# Mutating an antibody Fv against human BolA-like protein 2

The target, human BolA-like protein 2: MELSAEYLREKLQRDLEAEHVEVEDTTLNRCSCSFRVLVVSAKFEGKPLLQRHRLVNACLAEELPHIHAFEQKTLTPDQWARERQK

The starting antibody Fv: VH: EVQLVQSGAEVKKPGESLKISCKGSGYSFTDSVMGWVRQMPGKGLEWMGDILVKELSAYYSEKFKVQVTISADKSISTAYLQWSSLKASDTAMYYCARDYRSYLFYYDYWGQGTLVTVSS VL: DIVMTQTPLSLSVTPGQPASISCRSSQSLRLSKTITLLHWYLQKPGQSPQLLIYEASKRFEGVPDRFSGSGSGTDFTLKISRVEAEDVGVYYCMQMNVDSATFGQGTKVEIK

Modelled complex:
Amino acid sequence: MELSAEYLREKLQRDLEAEHVEVEDTTLNRCSCSFRVLVVSAKFEGKPLLQRHRLVNACLAEELPHIHAFEQKTLTPDQWARERQK
Amino acid sequence: EVQLVQSGAEVKKPGESLKISCKGSGYSFTDSVMGWVRQMPGKGLEWMGDILVKELSAYYSEKFKVQVTISADKSISTAYLQWSSLKASDTAMYYCARDYRSYLFYYDYWGQGTLVTVSS
Amino acid sequence: DIVMTQTPLSLSVTPGQPASISCRSSQSLRLSKTITLLHWYLQKPGQSPQLLIYEASKRFEGVPDRFSGSGSGTDFTLKISRVEAEDVGVYYCMQMNVDSATFGQGTKVEIK
Repeated sequence: MELSAEYLREKLQRDLEAEHVEVEDTTLNRCSCSFRVLVVSAKFEGKPLLQRHRLVNACLAEELPHIHAFEQKTLTPDQWARERQK
Repeated sequence: EVQLVQSGAEVKKPGESLKISCKGSGYSFTDSVMGWVRQMPGKGLEWMGDILVKELSAYYSEKFKVQVTISADKSISTAYLQWSSLKASDTAMYYCARDYRSYLFYYDYWGQGTLVTVSS
Repeated sequence: DIVMTQTPLSLSVTPGQPASISCRSSQSLRLSKTITLLHWYLQKPGQSPQLLIYEASKRFEGVPDRFSGSGSGTDFTLKISRVEAEDVGVYYCMQMNVDSATFGQGTKVEIK
């Protein structure tokens, strides 16, 4: 399975019922796949940061072992709305 | 090599405070989760909580949520377990354990343990 | 909360004979078609726990091939094909999900 930003975006959006997903391919060389993701989902409401990150990691459990570097930002819809106002 | 080295054994009285430590080396400490596990004398293993080191965000078992504080210092690659007021029932062995990059969903490496004895 | 139940709680084995330990979870531990979040640890006398099997059936590095794990969903088994003196200790099954981590009660394995 080829790992692409579009593949990850679609999977995260579908599986986490996300309102917004941004995926950036941050690969610095041809030998390593690296990504930065922003995921906005109501499923994060009421959850501490570690739980939110674990929801993303559980969703991508089959992909993450093949990703060299993975950075994530997990926001509730309210948090996303506040960040957009700044 | 991955190593988790814990602070030494402690003998304390009820009501005293305590902070024990776990230093991680041989891996990216800030990109990982550190968990804490209690083992009371002659008993099994109990999960106490985890800390996402990069964000210094702790998450606790309901049983331990108000009893302990989990923290970390990124600059010295060290996680901490802390009590403000020890009870005799806190007498136990305490282990730190690593969930590498928070996506393993298991602990692969463990510290050697810190024995805490609380008695009058 | 997920309850993890091990049987037996104690096992006395003749050296060189097989041993089998069961673990049952109150909920399915399947994360995906290929990943089941059930793990096995051994705590030898006076030592910290060490990982033996992760994701139900995968041996951790350095673990002898006489240890094997199997099972699906809620029922899991750890097998030792030929018990050796160094295998004495307490075996724990464990699950971790997004909410919590839970250990079984432990199975003490002794040589008779």

The site was a mostly helical stretch of the target, from P48 to P65. Heavy CDR-H2 covered target P48 to Q51 and H53, CDR-H3 lay across target R54, N57 and A58, and light CDR-L1 reached target A61 and E62. In the middle, target R54 formed salt bridges with heavy D50 and D99 and lay against heavy F105 and light V98.

Numbering is sequential along each chain, and antibody residues are marked heavy or light. All structures and binding changes were predicted by computer, and none was measured in the lab. Each trial was built on, and compared with, the best design so far.

## Trial 1: heavy L56S/S102P/F105W and light R30Q

In CDR-H3, heavy S102 hydrogen-bonded to target N57, and heavy F105 rested on target R54, N57 and A58. Heavy L56 and light R30 had no stable contacts. The set was predicted to be about neutral for affinity, so the starting design stayed.

The tryptophan covered the same patch and the proline kept the backbone bond, but heavy D99 lost its salt bridge, perhaps offsetting any benefit of the larger ring.

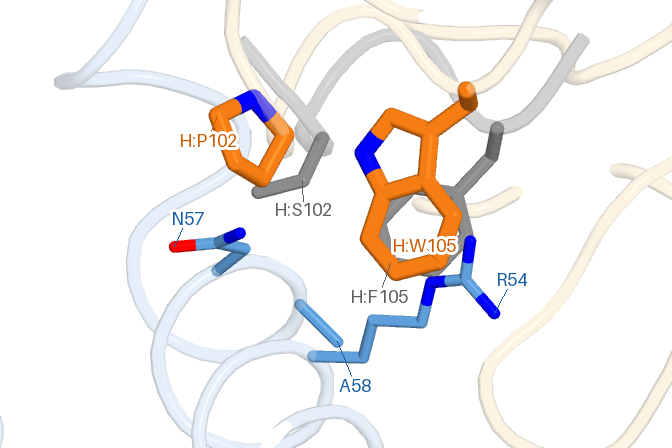
Heavy F105W and S102P beside target R54, N57 and A58, with old side chains gray, new ones orange and target residues blue. Here and below, any dashes link polar atoms that lie close in one sampled model; only those that persist from model to model count as bonds in the text.

## Trial 2: light T34N/A101V

Light T34, in CDR-L1, hydrogen-bonded to target E62, while light A101, in CDR-L3, had no regular partner. This version was predicted to bind more tightly, and both mutations were carried forward.

The asparagine kept the hydrogen bond to target E62 and added a backbone bond and close packing. That fuller grip was the likely reason, although an indirect effect of the valine could not be excluded.

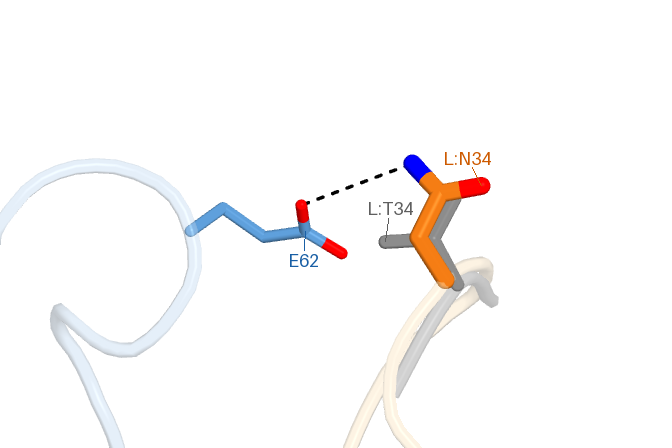
Light T34N beside target E62.

## Trial 3: heavy S28T/S102P/F105W

Heavy S28, in CDR-H1, lay off the interface, heavy S102 bonded to target N57 through its backbone, and heavy F105 covered the patch around target R54. With these mutations the Fv was modelled as an essentially unchanged partner, and they were dropped.

The proline only grazed target L64, and the tryptophan's arrival again coincided with loss of the heavy D99 salt bridge. Indole and aspartate may have competed for the same arginine.

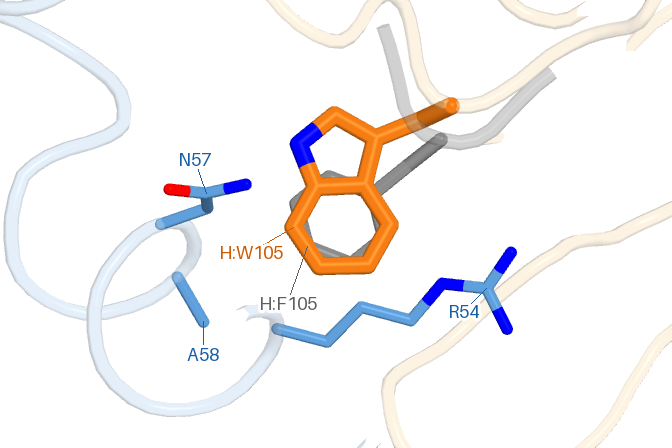
Heavy F105W beside target R54, N57 and A58.

## Trial 4: heavy Y103G/F105W

Heavy Y103 spanned target N57, L64 and P65, next to the patch under heavy F105. Given both mutations, the antibody was expected to bind about as before, and neither was kept.

Glycine gave up nearly all the tyrosine's contacts, and heavy D99 again let go of target R54, while heavy K54 gained a salt bridge to target E71. Either the tyrosine contributed little or the other changes compensated.

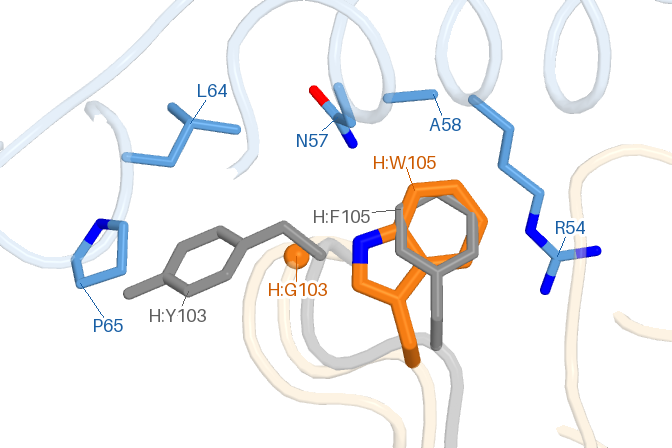
Heavy F105W and Y103G with target R54, N57, A58, L64 and P65.

## Trial 5: heavy Y103I and light L31W/I35K/V98W

Besides heavy Y103, this trial changed light L31, on target A58 and A61; light I35, on target A61 and E62; and light V98, on target R54 and L55. With these mutations the predicted complex weakened, and they were discarded.

The isoleucine held only target L64, and light W31 lost target A61, although both tryptophans gained hydrogen bonds. Large rings may have fitted poorly so close to the helix, but no single mutation could be blamed.

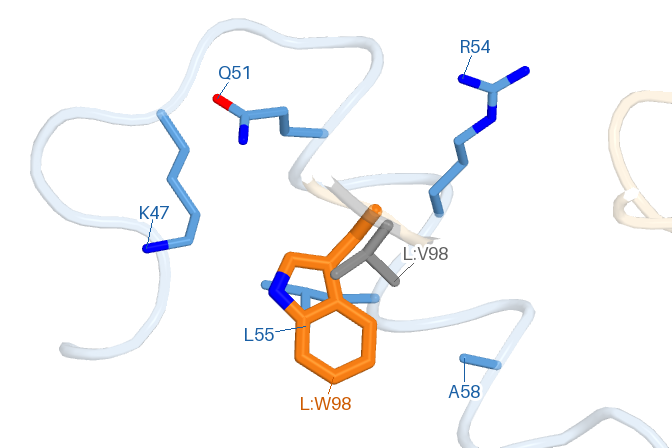
Light V98W among target K47, Q51, R54, L55 and A58.

## Trial 6: heavy D50W/K54R/S102L and light V98D

Heavy D50 paired with target R54, and light V98 leaned on the same arginine. Heavy K54 brushed target E71, and heavy S102 bonded to target N57. The combination was predicted to disfavor complex formation strongly and was rejected.

No reliable binding arrangement emerged, so new contacts could not be read. Replacing the arginine's charge partner with a bulky ring was one plausible cause, and burying a carboxylate in place of valine was another.

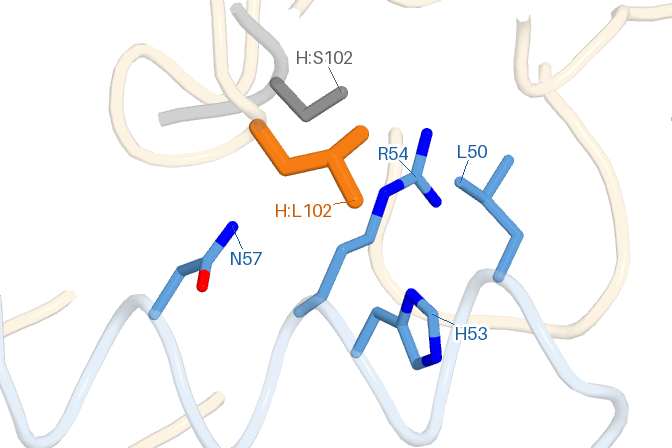
Heavy S102L with target L50, H53, R54 and N57.

## Trial 7: heavy S102P/Y103F/L104S

Of these consecutive CDR-H3 residues, heavy S102 and Y103 both met target N57, while heavy L104 had no lasting contact. The computed effect was a slight reduction in affinity, so the trial 2 design stayed.

Phenylalanine retained target L64 and P65 but lost N57, to which the proline still bonded. Heavy R101 shifted its bond from the backbone of target H68 to F70. These small rearrangements offered no clear explanation.

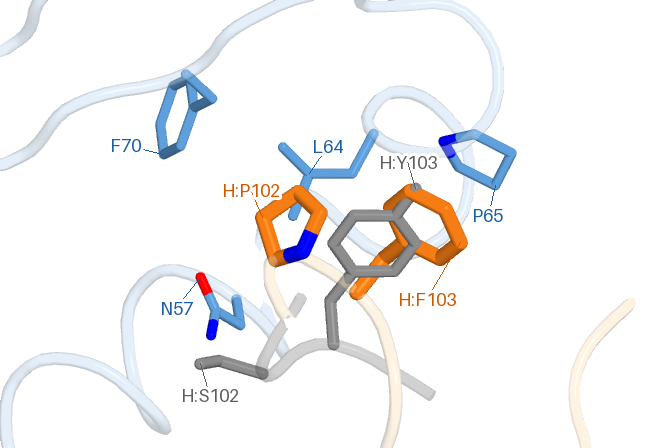
Heavy Y103F and S102P with target N57, L64, P65 and F70.

## Trial 8: heavy D99L/F105W and light L37I

Heavy D99 and F105 both engaged target R54, by charge and by packing respectively. Light L37, in CDR-L1, made no consistent contact. This Fv was predicted to bind more tightly and became the best design so far.

Leucine only skimmed the arginine, tryptophan covered target R54, N57 and A58, and light K33 gained a backbone bond to target E62. Earlier tryptophan variants had left heavy D99 without its target partner. Since an unpaired charge is costly to bury, leucine may have let the larger ring pay off, though neither mutation was tested alone.

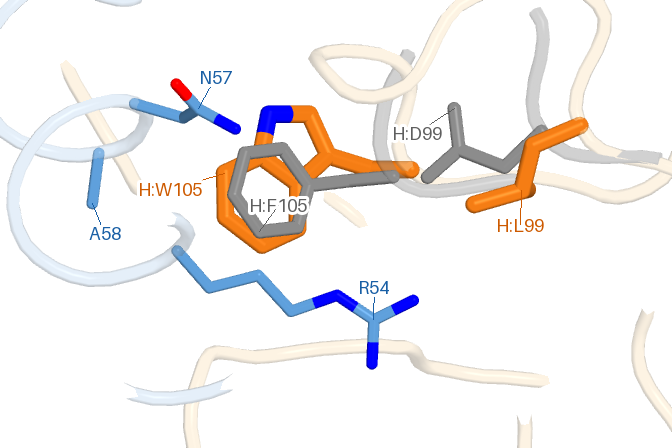
Heavy F105W and D99L beside target R54, N57 and A58.

## Trial 9: heavy L56S/R101K/Y103F and light N34S

Heavy L56 and R101 had no persistent contacts, heavy Y103 lay on target N57, L64 and P65, and light N34 held target E62. The mutant was modelled as about an equal partner and was not adopted.

Phenylalanine reproduced the tyrosine's packing, suggesting that the hydroxyl was dispensable here. Light S34 lost packing against target E62 but preserved the hydrogen bonding.

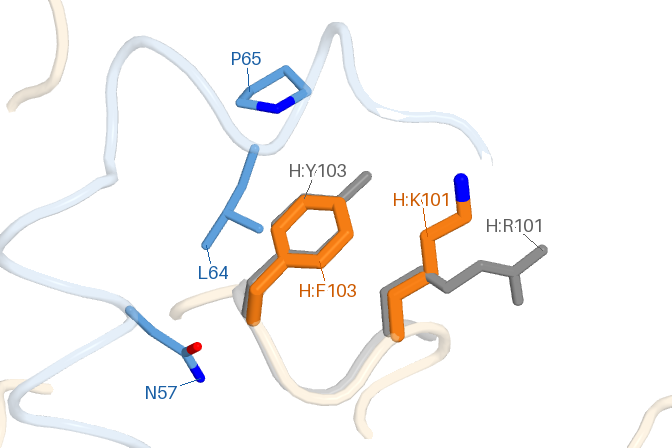
Heavy Y103F and R101K with target N57, L64 and P65.

## Trial 10: heavy L99D/W105F and light K33D

Heavy L99 and W105, both beside target R54, reverted to their starting identities, and light K33, whose backbone bonded to target E62, became aspartate. So altered, the antibody was expected to bind far worse, and the trial 8 design stayed.

The heavy D99 salt bridge returned, evidently without rescuing the design. Light D33 kept the backbone bond but placed negative charge near target E62. Repulsion there may have compounded the loss of the leucine and tryptophan.

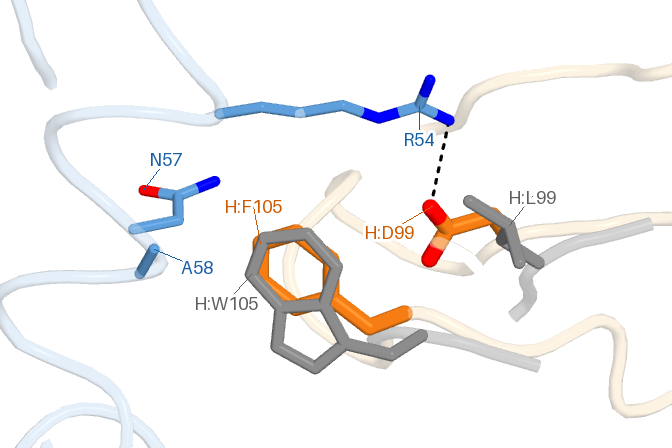
Heavy W105F and L99D beside target R54, N57 and A58.

## Trial 11: heavy A58T/Y100P/S102P/L104S

Heavy A58, in CDR-H2, just reached target P48, and heavy S102 bonded to target N57. Heavy Y100 and L104 had no settled contacts. The set was predicted to favor complex formation slightly and was carried forward.

The threonine and heavy P102 made only glancing contacts, while heavy S57 gained a bond to the backbone of target L50. The prolines may have stiffened CDR-H3 usefully, but heavy S102P/L104S had also appeared in trial 7, so any benefit seemed to depend on context.

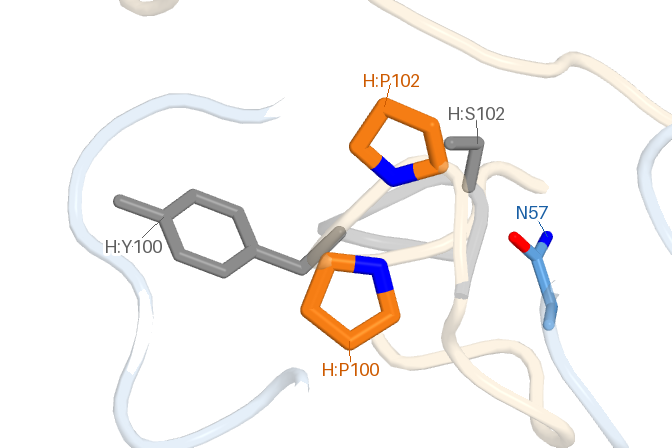
Heavy S102P and Y100P with target N57.

## Trial 12: heavy I51L/Y103W and light D99Y

Heavy I51 grazed target L50, heavy Y103 covered target N57, L64 and P65, and light D99 hydrogen-bonded to target Q51. The prediction was roughly affinity-neutral, and the mutations were left behind.

Tryptophan traded target P65 for A69 and F70, while light Y99 lost the bond to target Q51. Gains and losses may have cancelled.

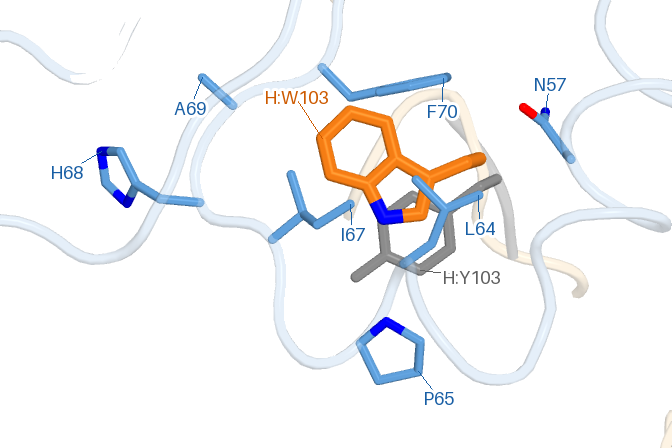
Heavy Y103W with target N57, L64, P65 and I67 to F70.

## Trial 13: heavy V33Q and light V98H

Heavy V33, in CDR-H1, sat against target L50, and light V98 against target R54 and L55. This pair gave looser predicted binding and was dropped.

Glutamine exchanged its position's nonpolar contact for a hydrogen bond to target R54. Histidine kept the valine's neighbors, but light D99 lost its bond to target Q51. Compact nonpolar residues probably suited one or both positions better, consistent with trials 5 and 6.

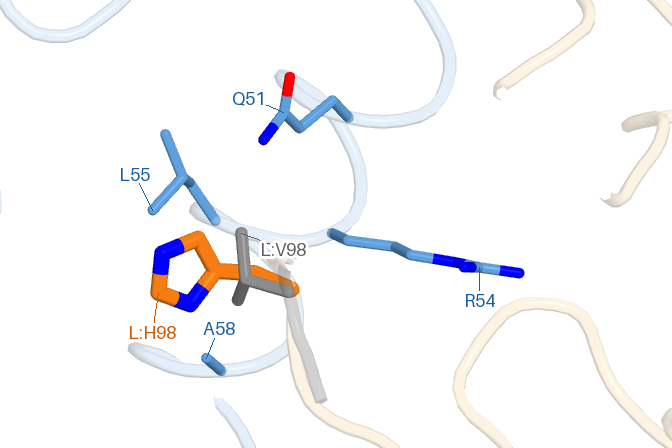
Light V98H among target Q51, R54, L55 and A58.

## Trial 14: heavy S57Y/Y103F and light N34H/D99S

Heavy S57 bonded to the backbone of target L49 and L50, and heavy Y103 lay over target N57, L64 and P65. Light N34 and D99 held target E62 and Q51 respectively. The mutations weakened the modelled complex and were not kept.

Heavy Y57 reached target P48 but lost the bond to target L50. Nearby, heavy L52 lost target L50 and heavy Y59 lost target Q51. The other substitutions kept their contacts, so crowding in CDR-H2 seemed the likeliest cause.

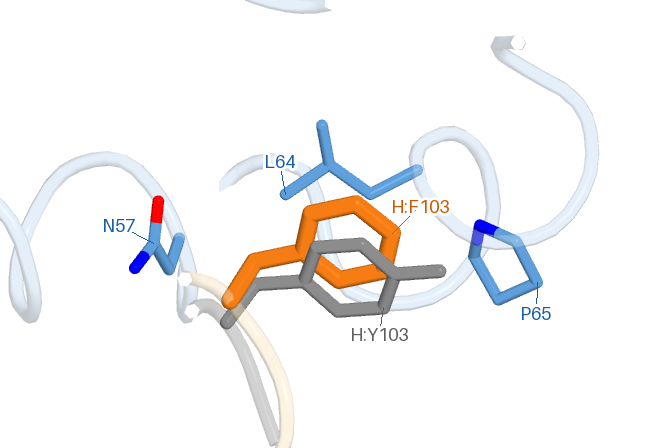
Heavy Y103F beside target N57, L64 and P65.

## Trial 15: heavy L52Y/S57D and light N34G/I35K

Heavy L52 rested on target L50 and H53, and heavy S57 held the adjacent backbone. Light N34 and I35 met target E62 and A61 respectively. Together the mutations were predicted to disfavor complex formation and were set aside.

Most contacts survived, but glycine kept only the backbone bond to target E62, and heavy Y103 lost target P65. The thinner grip, or the cost of shielding new charges from water, could have been responsible.

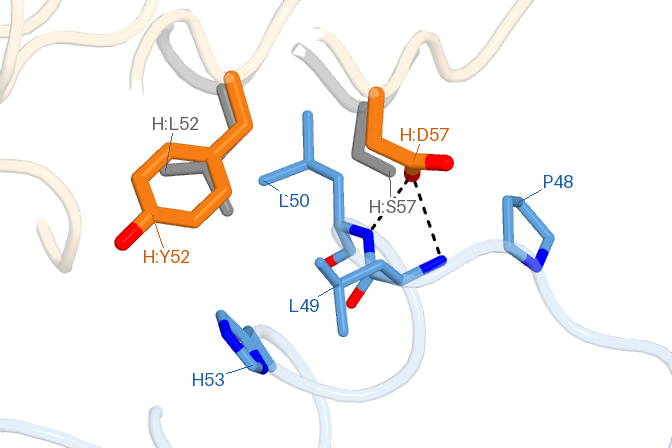
Heavy S57D and L52Y with target P48, L49, L50 and H53.

## Trial 16: heavy L99Y/Y103W

Heavy L99 lightly touched target R54, and heavy Y103 spanned target N57, L64 and P65. The pair was computed to be about neutral for affinity, leaving the trial 11 design in place.

The new tyrosine hydrogen-bonded to target R54, and tryptophan again reached target A69 and F70. Heavy position 99 apparently tolerated a larger uncharged residue, though the added contacts brought no net gain.

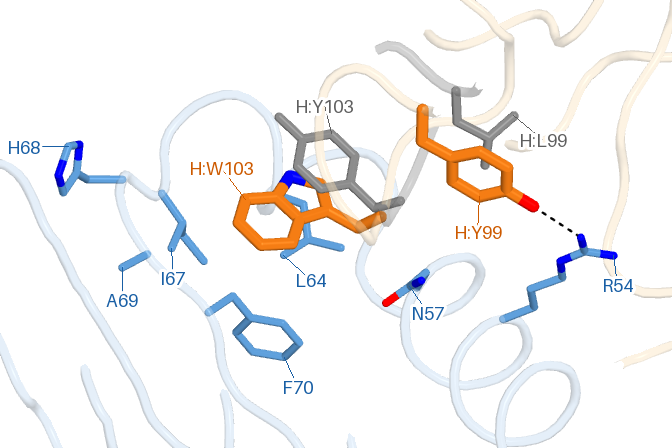
Heavy Y103W and L99Y with target R54, N57, L64 and I67 to F70.

## Trial 17: heavy Y59H and light L31V/I35V

Heavy Y59 covered target P48, L50 and Q51, hydrogen-bonding to the last. Light L31 touched target A58 and shared target A61 with light I35. With these smaller residues the Fv was predicted to be much the same partner, and they were not retained.

Histidine lost target P48 and moved its hydrogen bond to target R54, while light V31 lost target A61. New contacts from heavy D50 and light V98 may have made up the difference.

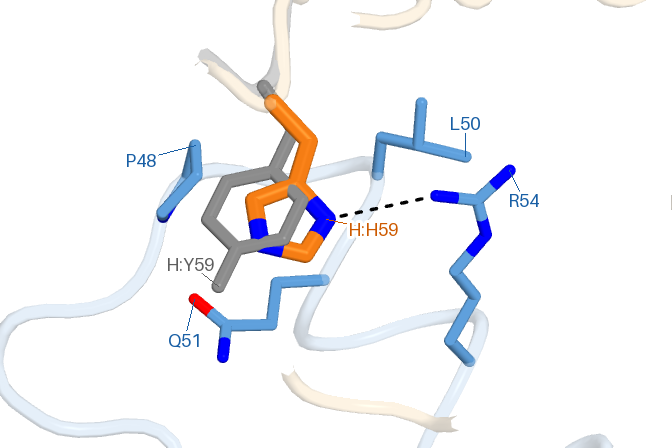
Heavy Y59H among target P48, L50, Q51 and R54.

## The final design and what the predictions favored

The best design overall came from trial 11 and was predicted to bind far better than the start. It carried heavy A58T/D99L/Y100P/S102P/L104S/F105W and light T34N/L37I/A101V.

Its sequence: VH: EVQLVQSGAEVKKPGESLKISCKGSGYSFTDSVMGWVRQMPGKGLEWMGDILVKELSTYYSEKFKVQVTISADKSISTAYLQWSSLKASDTAMYYCARLPRPYSWYYDYWGQGTLVTVSS VL: DIVMTQTPLSLSVTPGQPASISCRSSQSLRLSKNITILHWYLQKPGQSPQLLIYEASKRFEGVPDRFSGSGSGTDFTLKISRVEAEDVGVYYCMQMNVDSVTFGQGTKVEIK

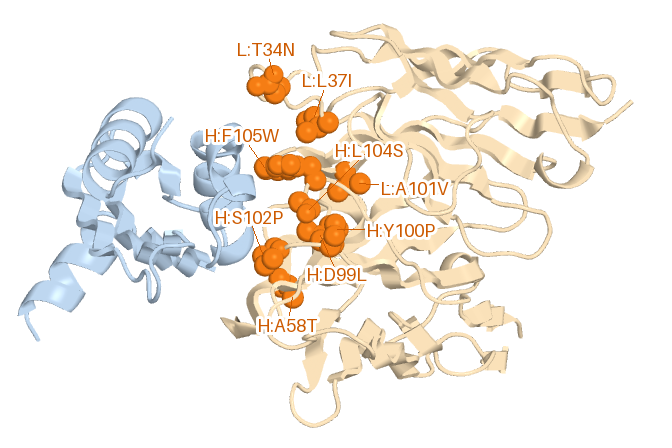
The whole final complex, with the target pale blue, the antibody pale orange and side chains that differ from the start as orange spheres.

Because mutations always came in groups, preferences at single positions remained inferences. Around target R54, the predictions favored aspartate at heavy 50, tryptophan at heavy 105 together with an uncharged residue at heavy 99, and a compact valine at light 98. At target E62 they favored hydrogen bonding from light 32 to 34, with asparagine or serine at light 34. Near target L49 and L50 they favored a small serine at heavy 57 to bind the backbone, with nonpolar packing from heavy V33 and L52 and a ring at heavy 59. Heavy 103 was permissive despite its broad contacts.

The changes to avoid, by the same predictions, were replacing heavy D50, adding bulk or charge at heavy 57 or light 98, and placing aspartate at light 33 or lysine at light 35. Close packing with well-placed polar groups generally fared better than simply adding a salt bridge or hydrogen bond.